# Nanobody substitutions against a Streptomyces tendae DUF6415 protein

The target is a DUF6415 family natural product biosynthesis protein from Streptomyces tendae.

Target sequence: MRETASLLLAPDAETPSPERLEILHLTLTGMVHVAIPEIEVASGKLPKDDIPRACALACVGEARMRLRLPSGETFEKQLALTTKLARSVRALADHCQTLGCAS

Starting nanobody, numbered sequentially along the chain: EVQLVESGGGLVQPGGSLRLSCAASGRTSGISLVGWFRQAPGKGRELVASIISRNGSTYYPDSVEGRFTISRDNAKRMVYLQMNSLRAEDTAVYYCAADAYTRSGGRENYWGQGTQVTVSS

All structures and binding effects described here were predicted by computation, and none was measured experimentally.

## Arg54 to Tyr, Asp99 to Asn and Arg103 to Tyr

Changing the nanobody's Arg54 to Tyr, Asp99 to Asn and Arg103 to Tyr gave a mutant that ranked lower than the starting design. Originally, Arg54 in CDR2 only grazed target Gln97. In CDR3, Asp99 lay against target Pro52, and Arg103 made no consistent contact. The mutant could not be placed reliably on the target, and no single substitution could be blamed.

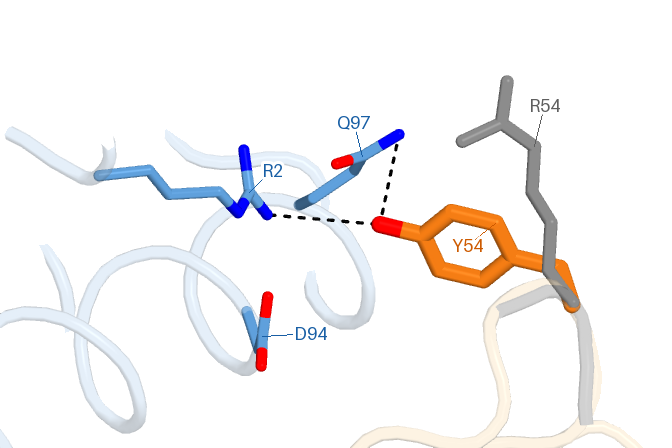
Arg54 to Tyr near target Arg2, Asp94 and Gln97, with the old side chain in gray, the new one in orange and target residues in blue. In every panel, a dashed line is a polar contact in that particular model; the text follows the consensus of the predictions, so the two can differ.

## Asp99 to Asn

On its own, Asp99 to Asn also ranked lower than the start. The nanobody's Asp99 sat close to another negative charge, target Asp50, so a neutral amide of similar size might have been expected to help. No dependable binding mode emerged, however, and the original contacts did not explain the decline.

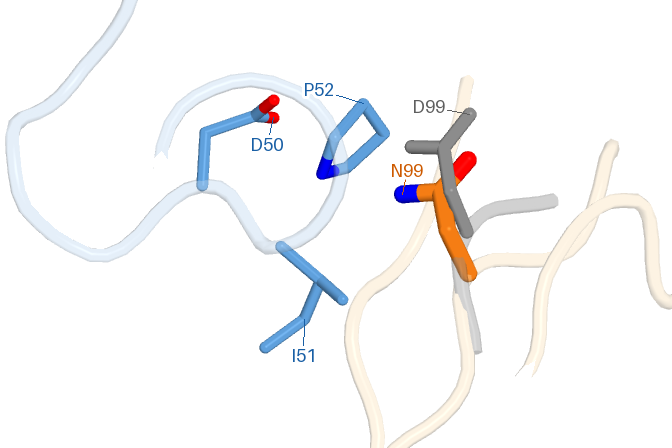
Asp99 to Asn beside target Asp50, Ile51 and Pro52.

## Asn109 to Val

The Asn109 to Val mutant ranked far lower. In CDR3, Asn109 had rested against target Asp50 and Ile51 and hydrogen-bonded to the Ile51 backbone. Valine has no polar side-chain group and branches close to the main chain. Either difference could have disturbed this attachment, though the mutant's placement was too uncertain to tell.

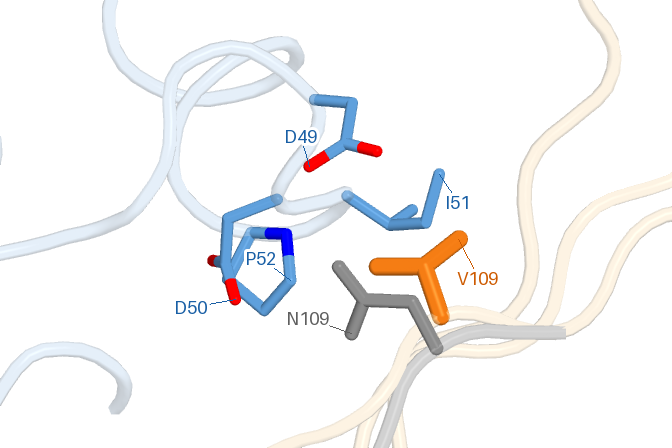
Asn109 to Val, laid onto the earlier design's pose, near target Asp49, Asp50, Ile51 and Pro52.

## Ser50 to Gly

Replacing the nanobody's Ser50 with Gly sent the ranking far lower. This CDR2 serine had only brushed target Cys55, too little contact to explain why the mutant lacked a reliable pose. Glycine may have loosened the strand supporting CDR2. The starting design remained the best so far.

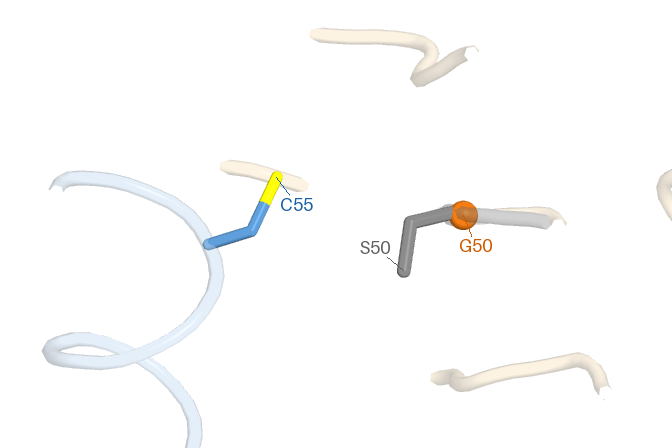
Ser50 to Gly, overlaid on the earlier design's pose, beside target Cys55.

## Ile52 to Phe, Tyr59 to Trp and Asp99 to Asn

The mutant combining Ile52 to Phe, Tyr59 to Trp and Asp99 to Asn ranked far higher and became the best design so far. In CDR2, Ile52 had touched only target Asp94, whereas Phe52 also reached His95 and Thr98. Trp59 gave up the tyrosine's hydrogen bond to target Glu62, but still lay against Cys59 and Glu62 and extended to Ala58 and Ala91. The larger rings plausibly covered these helical surfaces better.

The nanobody's Asn99 stayed against target Pro52 without repelling Asp50. Elsewhere, its Leu33 met target Pro52, its Arg107 formed a salt bridge with target Asp50, and its Asn109 gained a hydrogen bond to the target's Asp49 backbone. Since Asn99 alone had ranked lower, the gain seemed to need at least one of the aromatic substitutions.

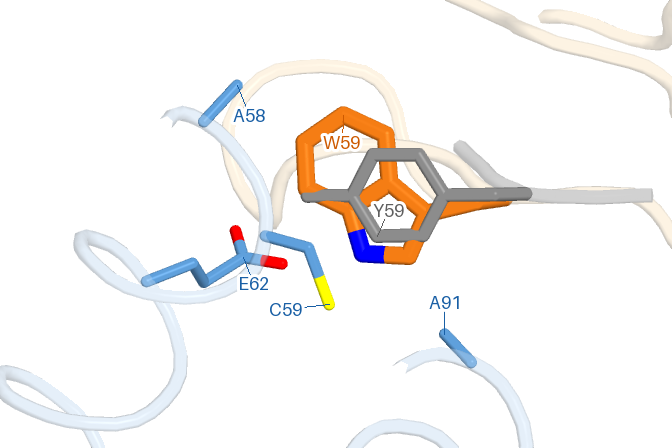
Tyr59 to Trp among target Ala58, Cys59, Glu62 and Ala91.

## Trp59 to Val

With Trp59 changed to Val, the nanobody ranked far lower than the best design so far. The indole had spanned target Ala58, Cys59, Glu62 and Ala91. Valine is hydrophobic too, but was probably too short to cover that patch, and no convincing complex was predicted.

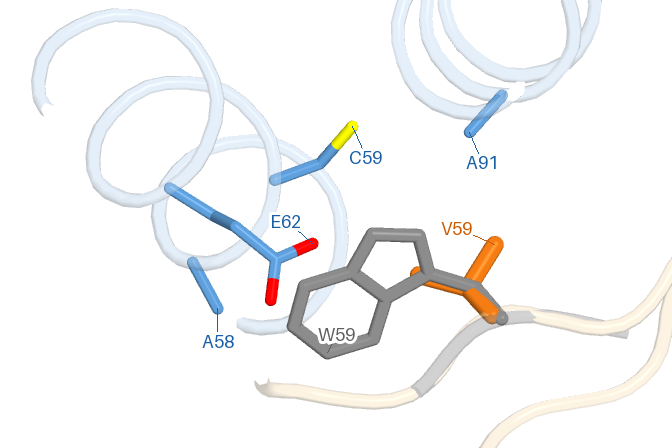
Trp59 to Val facing target Ala58, Cys59, Glu62 and Ala91.

## Ser57 to Arg

Ser57 to Arg left the ranking about level and was not kept. The CDR2 serine's hydrogen bond to target Asp94 became a salt bridge, and the arginine lay along target Arg90. This also put its positive charge near target Arg2 and Arg90, which may have offset the benefit.

The nanobody's Asn55 lost its hydrogen bond to target Asp94, and its Arg107 lost the salt bridge to target Asp50. Its Asn109 traded the hydrogen bond with the target's Asp49 backbone for one with Asp50.

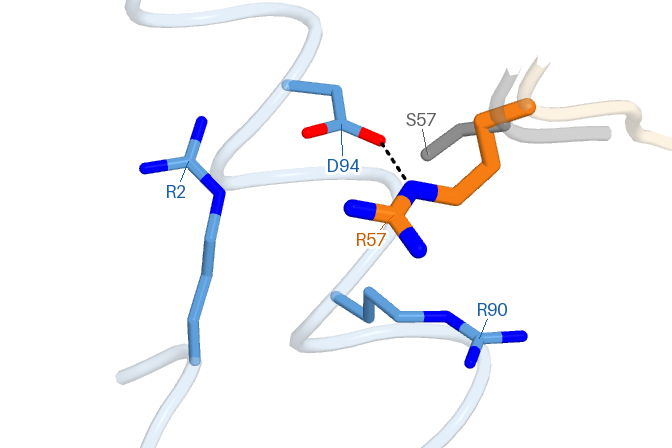
Ser57 to Arg near target Arg2, Arg90 and Asp94.

## Phe52 to Pro, Ala98 to Gly and Asn109 to Met

Together, Phe52 to Pro, Ala98 to Gly and Asn109 to Met ranked far lower. They removed the ring lying on target Asp94, His95 and Thr98, a CDR3 methyl group that grazed target Ile51, and the amide beside the target's Asp49 and Ile51 backbone. Proline and glycine also alter backbone flexibility. The mutant's position was unresolved, and any of these changes could have contributed.

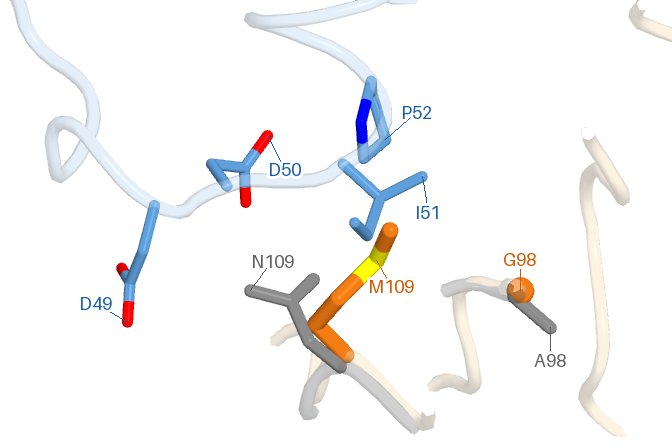
Asn109 to Met and Ala98 to Gly, laid onto the earlier design's pose, near target Asp49, Asp50, Ile51 and Pro52.

## Phe52 to Tyr

A far lower ranking followed the substitution of Tyr for the nanobody's Phe52. The tyrosine kept the contacts with target Asp94, His95 and Thr98 and even added a hydrogen bond to His95, so the contacts did not account for the drop. One possibility is that partly burying the hydroxyl cost more than its hydrogen bond returned.

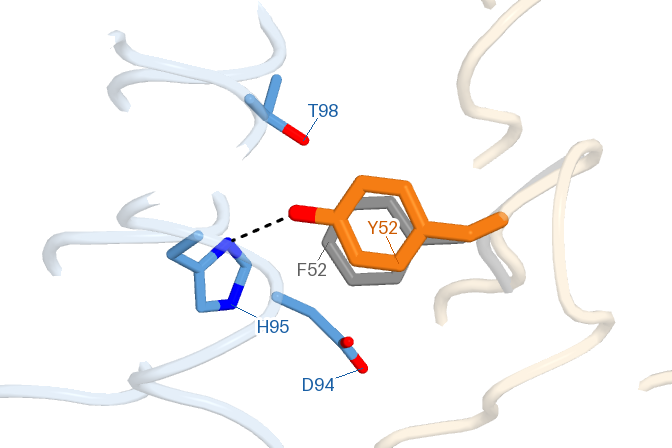
Phe52 to Tyr against target Asp94, His95 and Thr98.

## Asn55 to Gly, Ala97 to Tyr and Asn109 to Val

The mutant carrying Asn55 to Gly, Ala97 to Tyr and Asn109 to Val ranked far lower. Asn55 in CDR2 had hydrogen-bonded to target Asp94, while Ala97 in CDR3 sat against target Ile51, where a tyrosine may have been too bulky. No trustworthy pose was available to check this. Val109 had already lowered the starting design's ranking by itself, so the other substitutions could not be judged separately.

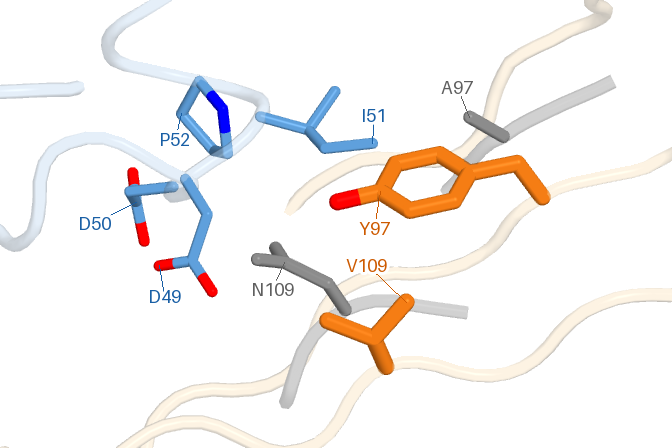
Asn109 to Val and Ala97 to Tyr near target Asp49, Asp50, Ile51 and Pro52.

## Arg54 to Phe, Arg107 to Lys and Asn109 to Leu

Substituting Arg54 to Phe, Arg107 to Lys and Asn109 to Leu also put the nanobody far lower. In the best design so far, Arg54 hydrogen-bonded to target Gln97, Arg107 paired with target Asp50, and Asn109 bonded to the nearby target backbone. Lysine preserves the charge, but the other replacements have nonpolar side chains. The mutant had no well-defined placement, like every earlier one that replaced Asn109, although that position was not isolated here.

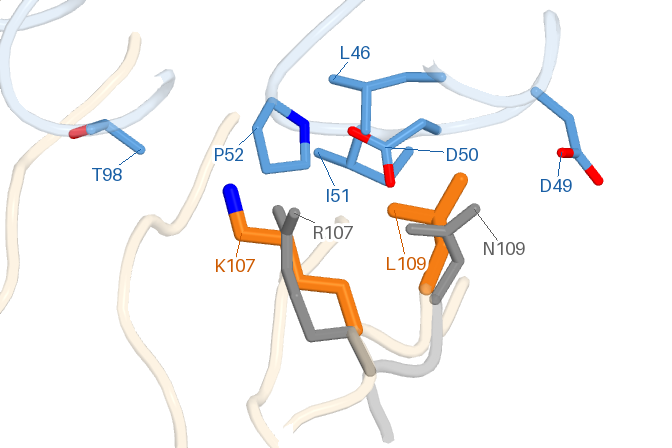
Asn109 to Leu and Arg107 to Lys, overlaid on the earlier design's pose, with target residues including Asp49, Asp50, Ile51 and Pro52.

## Trp59 to Tyr

Reverting Trp59 to Tyr ranked lower. The tyrosine recovered its hydrogen bond to target Glu62 and touched Cys59 and Ala91, but no longer packed against Ala58 or Glu62. Framework residues Phe37 and Glu65 gained contacts with target Cys55 and Arg87, respectively, while the nanobody lost its Arg107 salt bridge and its bond to the target's Asp49 backbone.

This reversal showed that Trp59 contributed to the earlier gain. The order of Trp, then Tyr, then Val suggested that broad coverage mattered more here than a hydrogen bond.

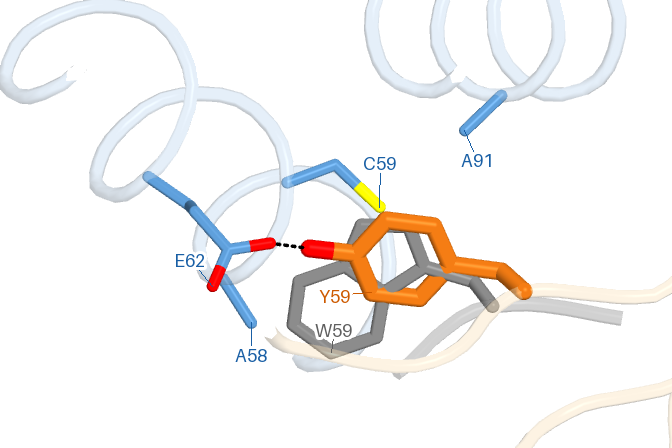
Trp59 to Tyr beside target Ala58, Cys59, Glu62 and Ala91.

## Val34 to Met, Phe52 to Pro and Trp59 to Tyr

Combining Val34 to Met, Phe52 to Pro and Trp59 to Tyr ranked far lower. Val34 in CDR1 had no lasting target contact, but the other substitutions removed one interface ring and shrank another. The complex could not be modelled with confidence. The drop exceeded that for Tyr59 alone, implicating Pro52, Met34 or both in the nanobody.

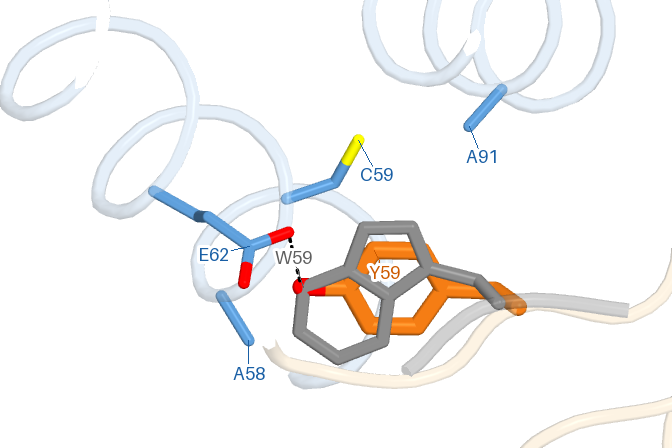
The Trp59 to Tyr substitution of this mutant, near target Ala58, Cys59, Glu62 and Ala91.

## Phe52 to His

Phe52 to His ranked far lower as well. Histidine offered a smaller, more polar ring for the surface formed by target Asp94, His95 and Thr98, and gave no reliable binding mode. Taken with the tyrosine result, this suggested that the site preferred a nonpolar ring.

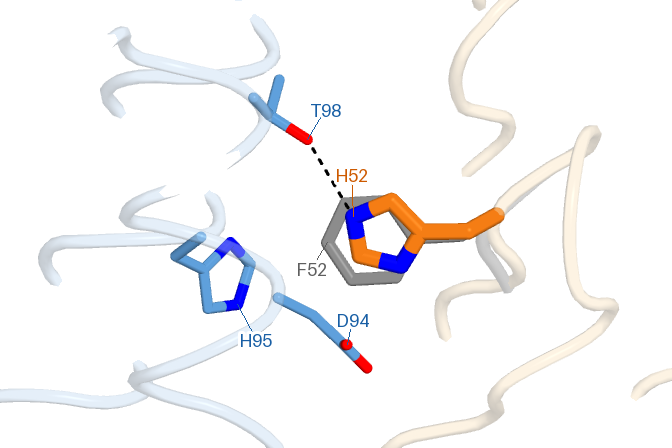
Phe52 to His near target Asp94, His95 and Thr98.

## Arg54 to Tyr

This time, Arg54 to Tyr ranked higher, making it the best design so far. Arg54 had hydrogen-bonded to target Gln97. Tyr54 instead lay against target Asp94 and Gln97 and hydrogen-bonded to Arg2 and Asp94. A hydroxyl can both donate and accept hydrogen bonds, which probably suited these oppositely charged neighbours.

The nanobody's Asn99 also gained a hydrogen bond to target Asp50, although its Phe37, Leu47 and Trp59 lost contact with target Ala54, Ala58 and Glu62, respectively. Tyr54 had appeared in the very first mutant, a reminder that a lower-ranking combination can contain a substitution that helps in another setting.

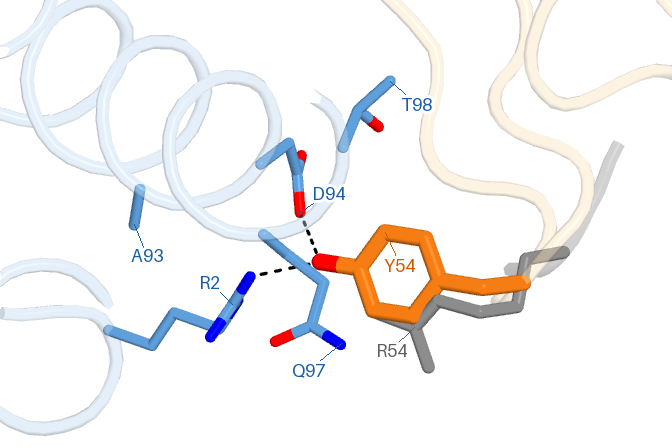
Arg54 to Tyr among target Arg2, Ala93, Asp94, Gln97 and Thr98.

## Thr58 to Ala

The ranking moved higher with Thr58 to Ala, which was carried forward. Neither side chain at this CDR2 position made steady contact with the target, and the nanobody's Tyr54 lost its hydrogen bond to target Arg2. The contacts therefore left the gain unexplained, though an effect on the shape of CDR2 was possible.

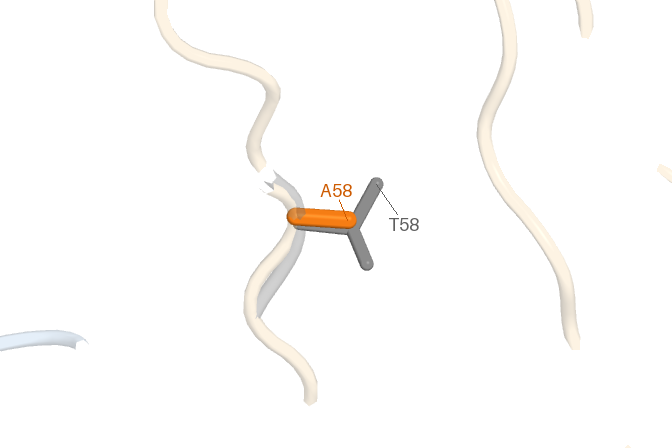
Thr58 to Ala, with no target residue close enough to be drawn.

## Ser57 to Phe

Ser57 to Phe ranked far lower than the best design so far. The ring lay against target Arg90 but could not replace the serine's hydrogen bond to target Asp94. Some contacts returned, including the bond from the nanobody's Tyr54 to target Arg2, while its Asn99 and Asn109 lost hydrogen bonds to target Asp50 and Asp49. Since arginine had been tolerated here, the missing polar partner for Asp94 seemed a likelier cause than size alone.

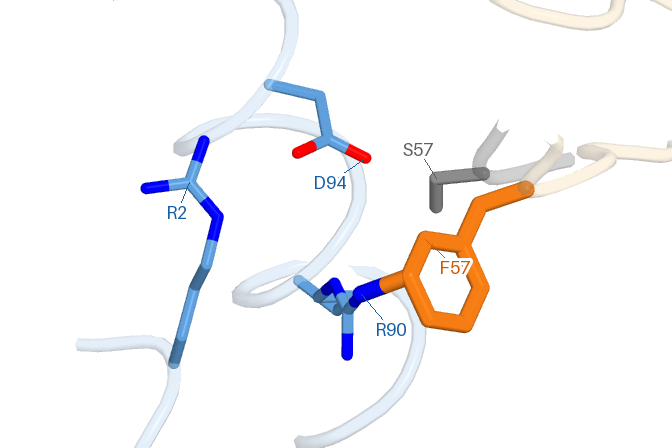
Ser57 to Phe near target Arg2, Arg90 and Asp94.

## Leu33 to Val

Shortening Leu33 to Val ranked higher, and this mutant took over as the best design so far. Both side chains at this CDR1 position touched target Pro52 and Cys55. With valine, the nanobody's Leu47 regained target Ala58, its Tyr54 regained the bond to target Arg2, and its Asp62 packed against target Glu62. The smaller residue may have let the surfaces settle together more comfortably.

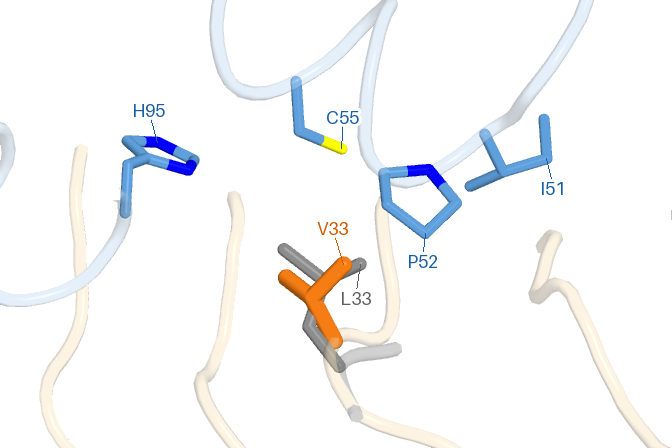
Leu33 to Val near target Ile51, Pro52, Cys55 and His95.

## Ser57 to Leu

The Ser57 to Leu mutant ranked lower and was not kept. Like phenylalanine, leucine rested on target Arg90 and gave up the hydrogen bond to target Asp94. This again suggested that nonpolar contact was a poor exchange for a polar interaction with that carboxylate.

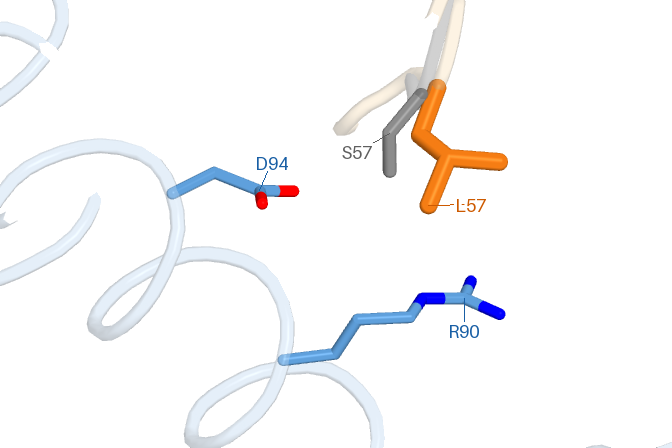
Ser57 to Leu beside target Arg90 and Asp94.

## The combined substitutions

The best design overall carried Leu33 to Val, Ile52 to Phe, Arg54 to Tyr, Thr58 to Ala, Tyr59 to Trp and Asp99 to Asn. It ranked far higher than the start, and its interface was predicted with confidence.

Final sequence: EVQLVESGGGLVQPGGSLRLSCAASGRTSGISVVGWFRQAPGKGRELVASIFSYNGSAWYPDSVEGRFTISRDNAKRMVYLQMNSLRAEDTAVYYCAANAYTRSGGRENYWGQGTQVTVSS

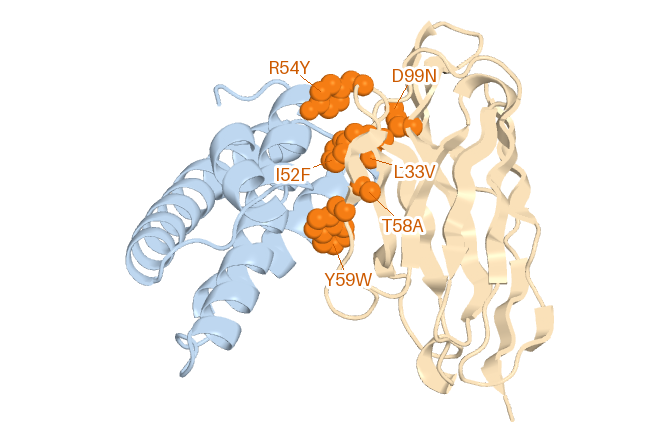
The whole final complex, with the target in pale blue, the nanobody in pale orange and the side chains that differ from the start as orange spheres.

## What this target wants from a binder

The predictions favored large rings in CDR2: Phe52 against target Asp94, His95 and Thr98, and Trp59 across target Ala58, Cys59, Glu62 and Ala91. They also favored polar partners for target Asp94, supplied by the nanobody's Tyr54, Asn55 and Ser57.

Around target Ile51, Pro52 and Cys55, the preferred design used a compact Val33, alongside the unchanged Phe37, Leu47, Ala97 and Trp111. Its Asn109 hydrogen-bonded to the target's Asp49 and Ile51 backbone, and its Asn99 to target Asp50, though Asn99 was favored only as part of a combination. Framework Asp62 formed salt bridges with target Arg66 and Lys84, as did Glu65 with target Arg87, but neither position was varied. Ala58 in the nanobody helped without touching the target.

On the nanobody, the predictions argued against polar rings at position 52, smaller residues at 59, nonpolar side chains at 57 or 109, and glycine at 50.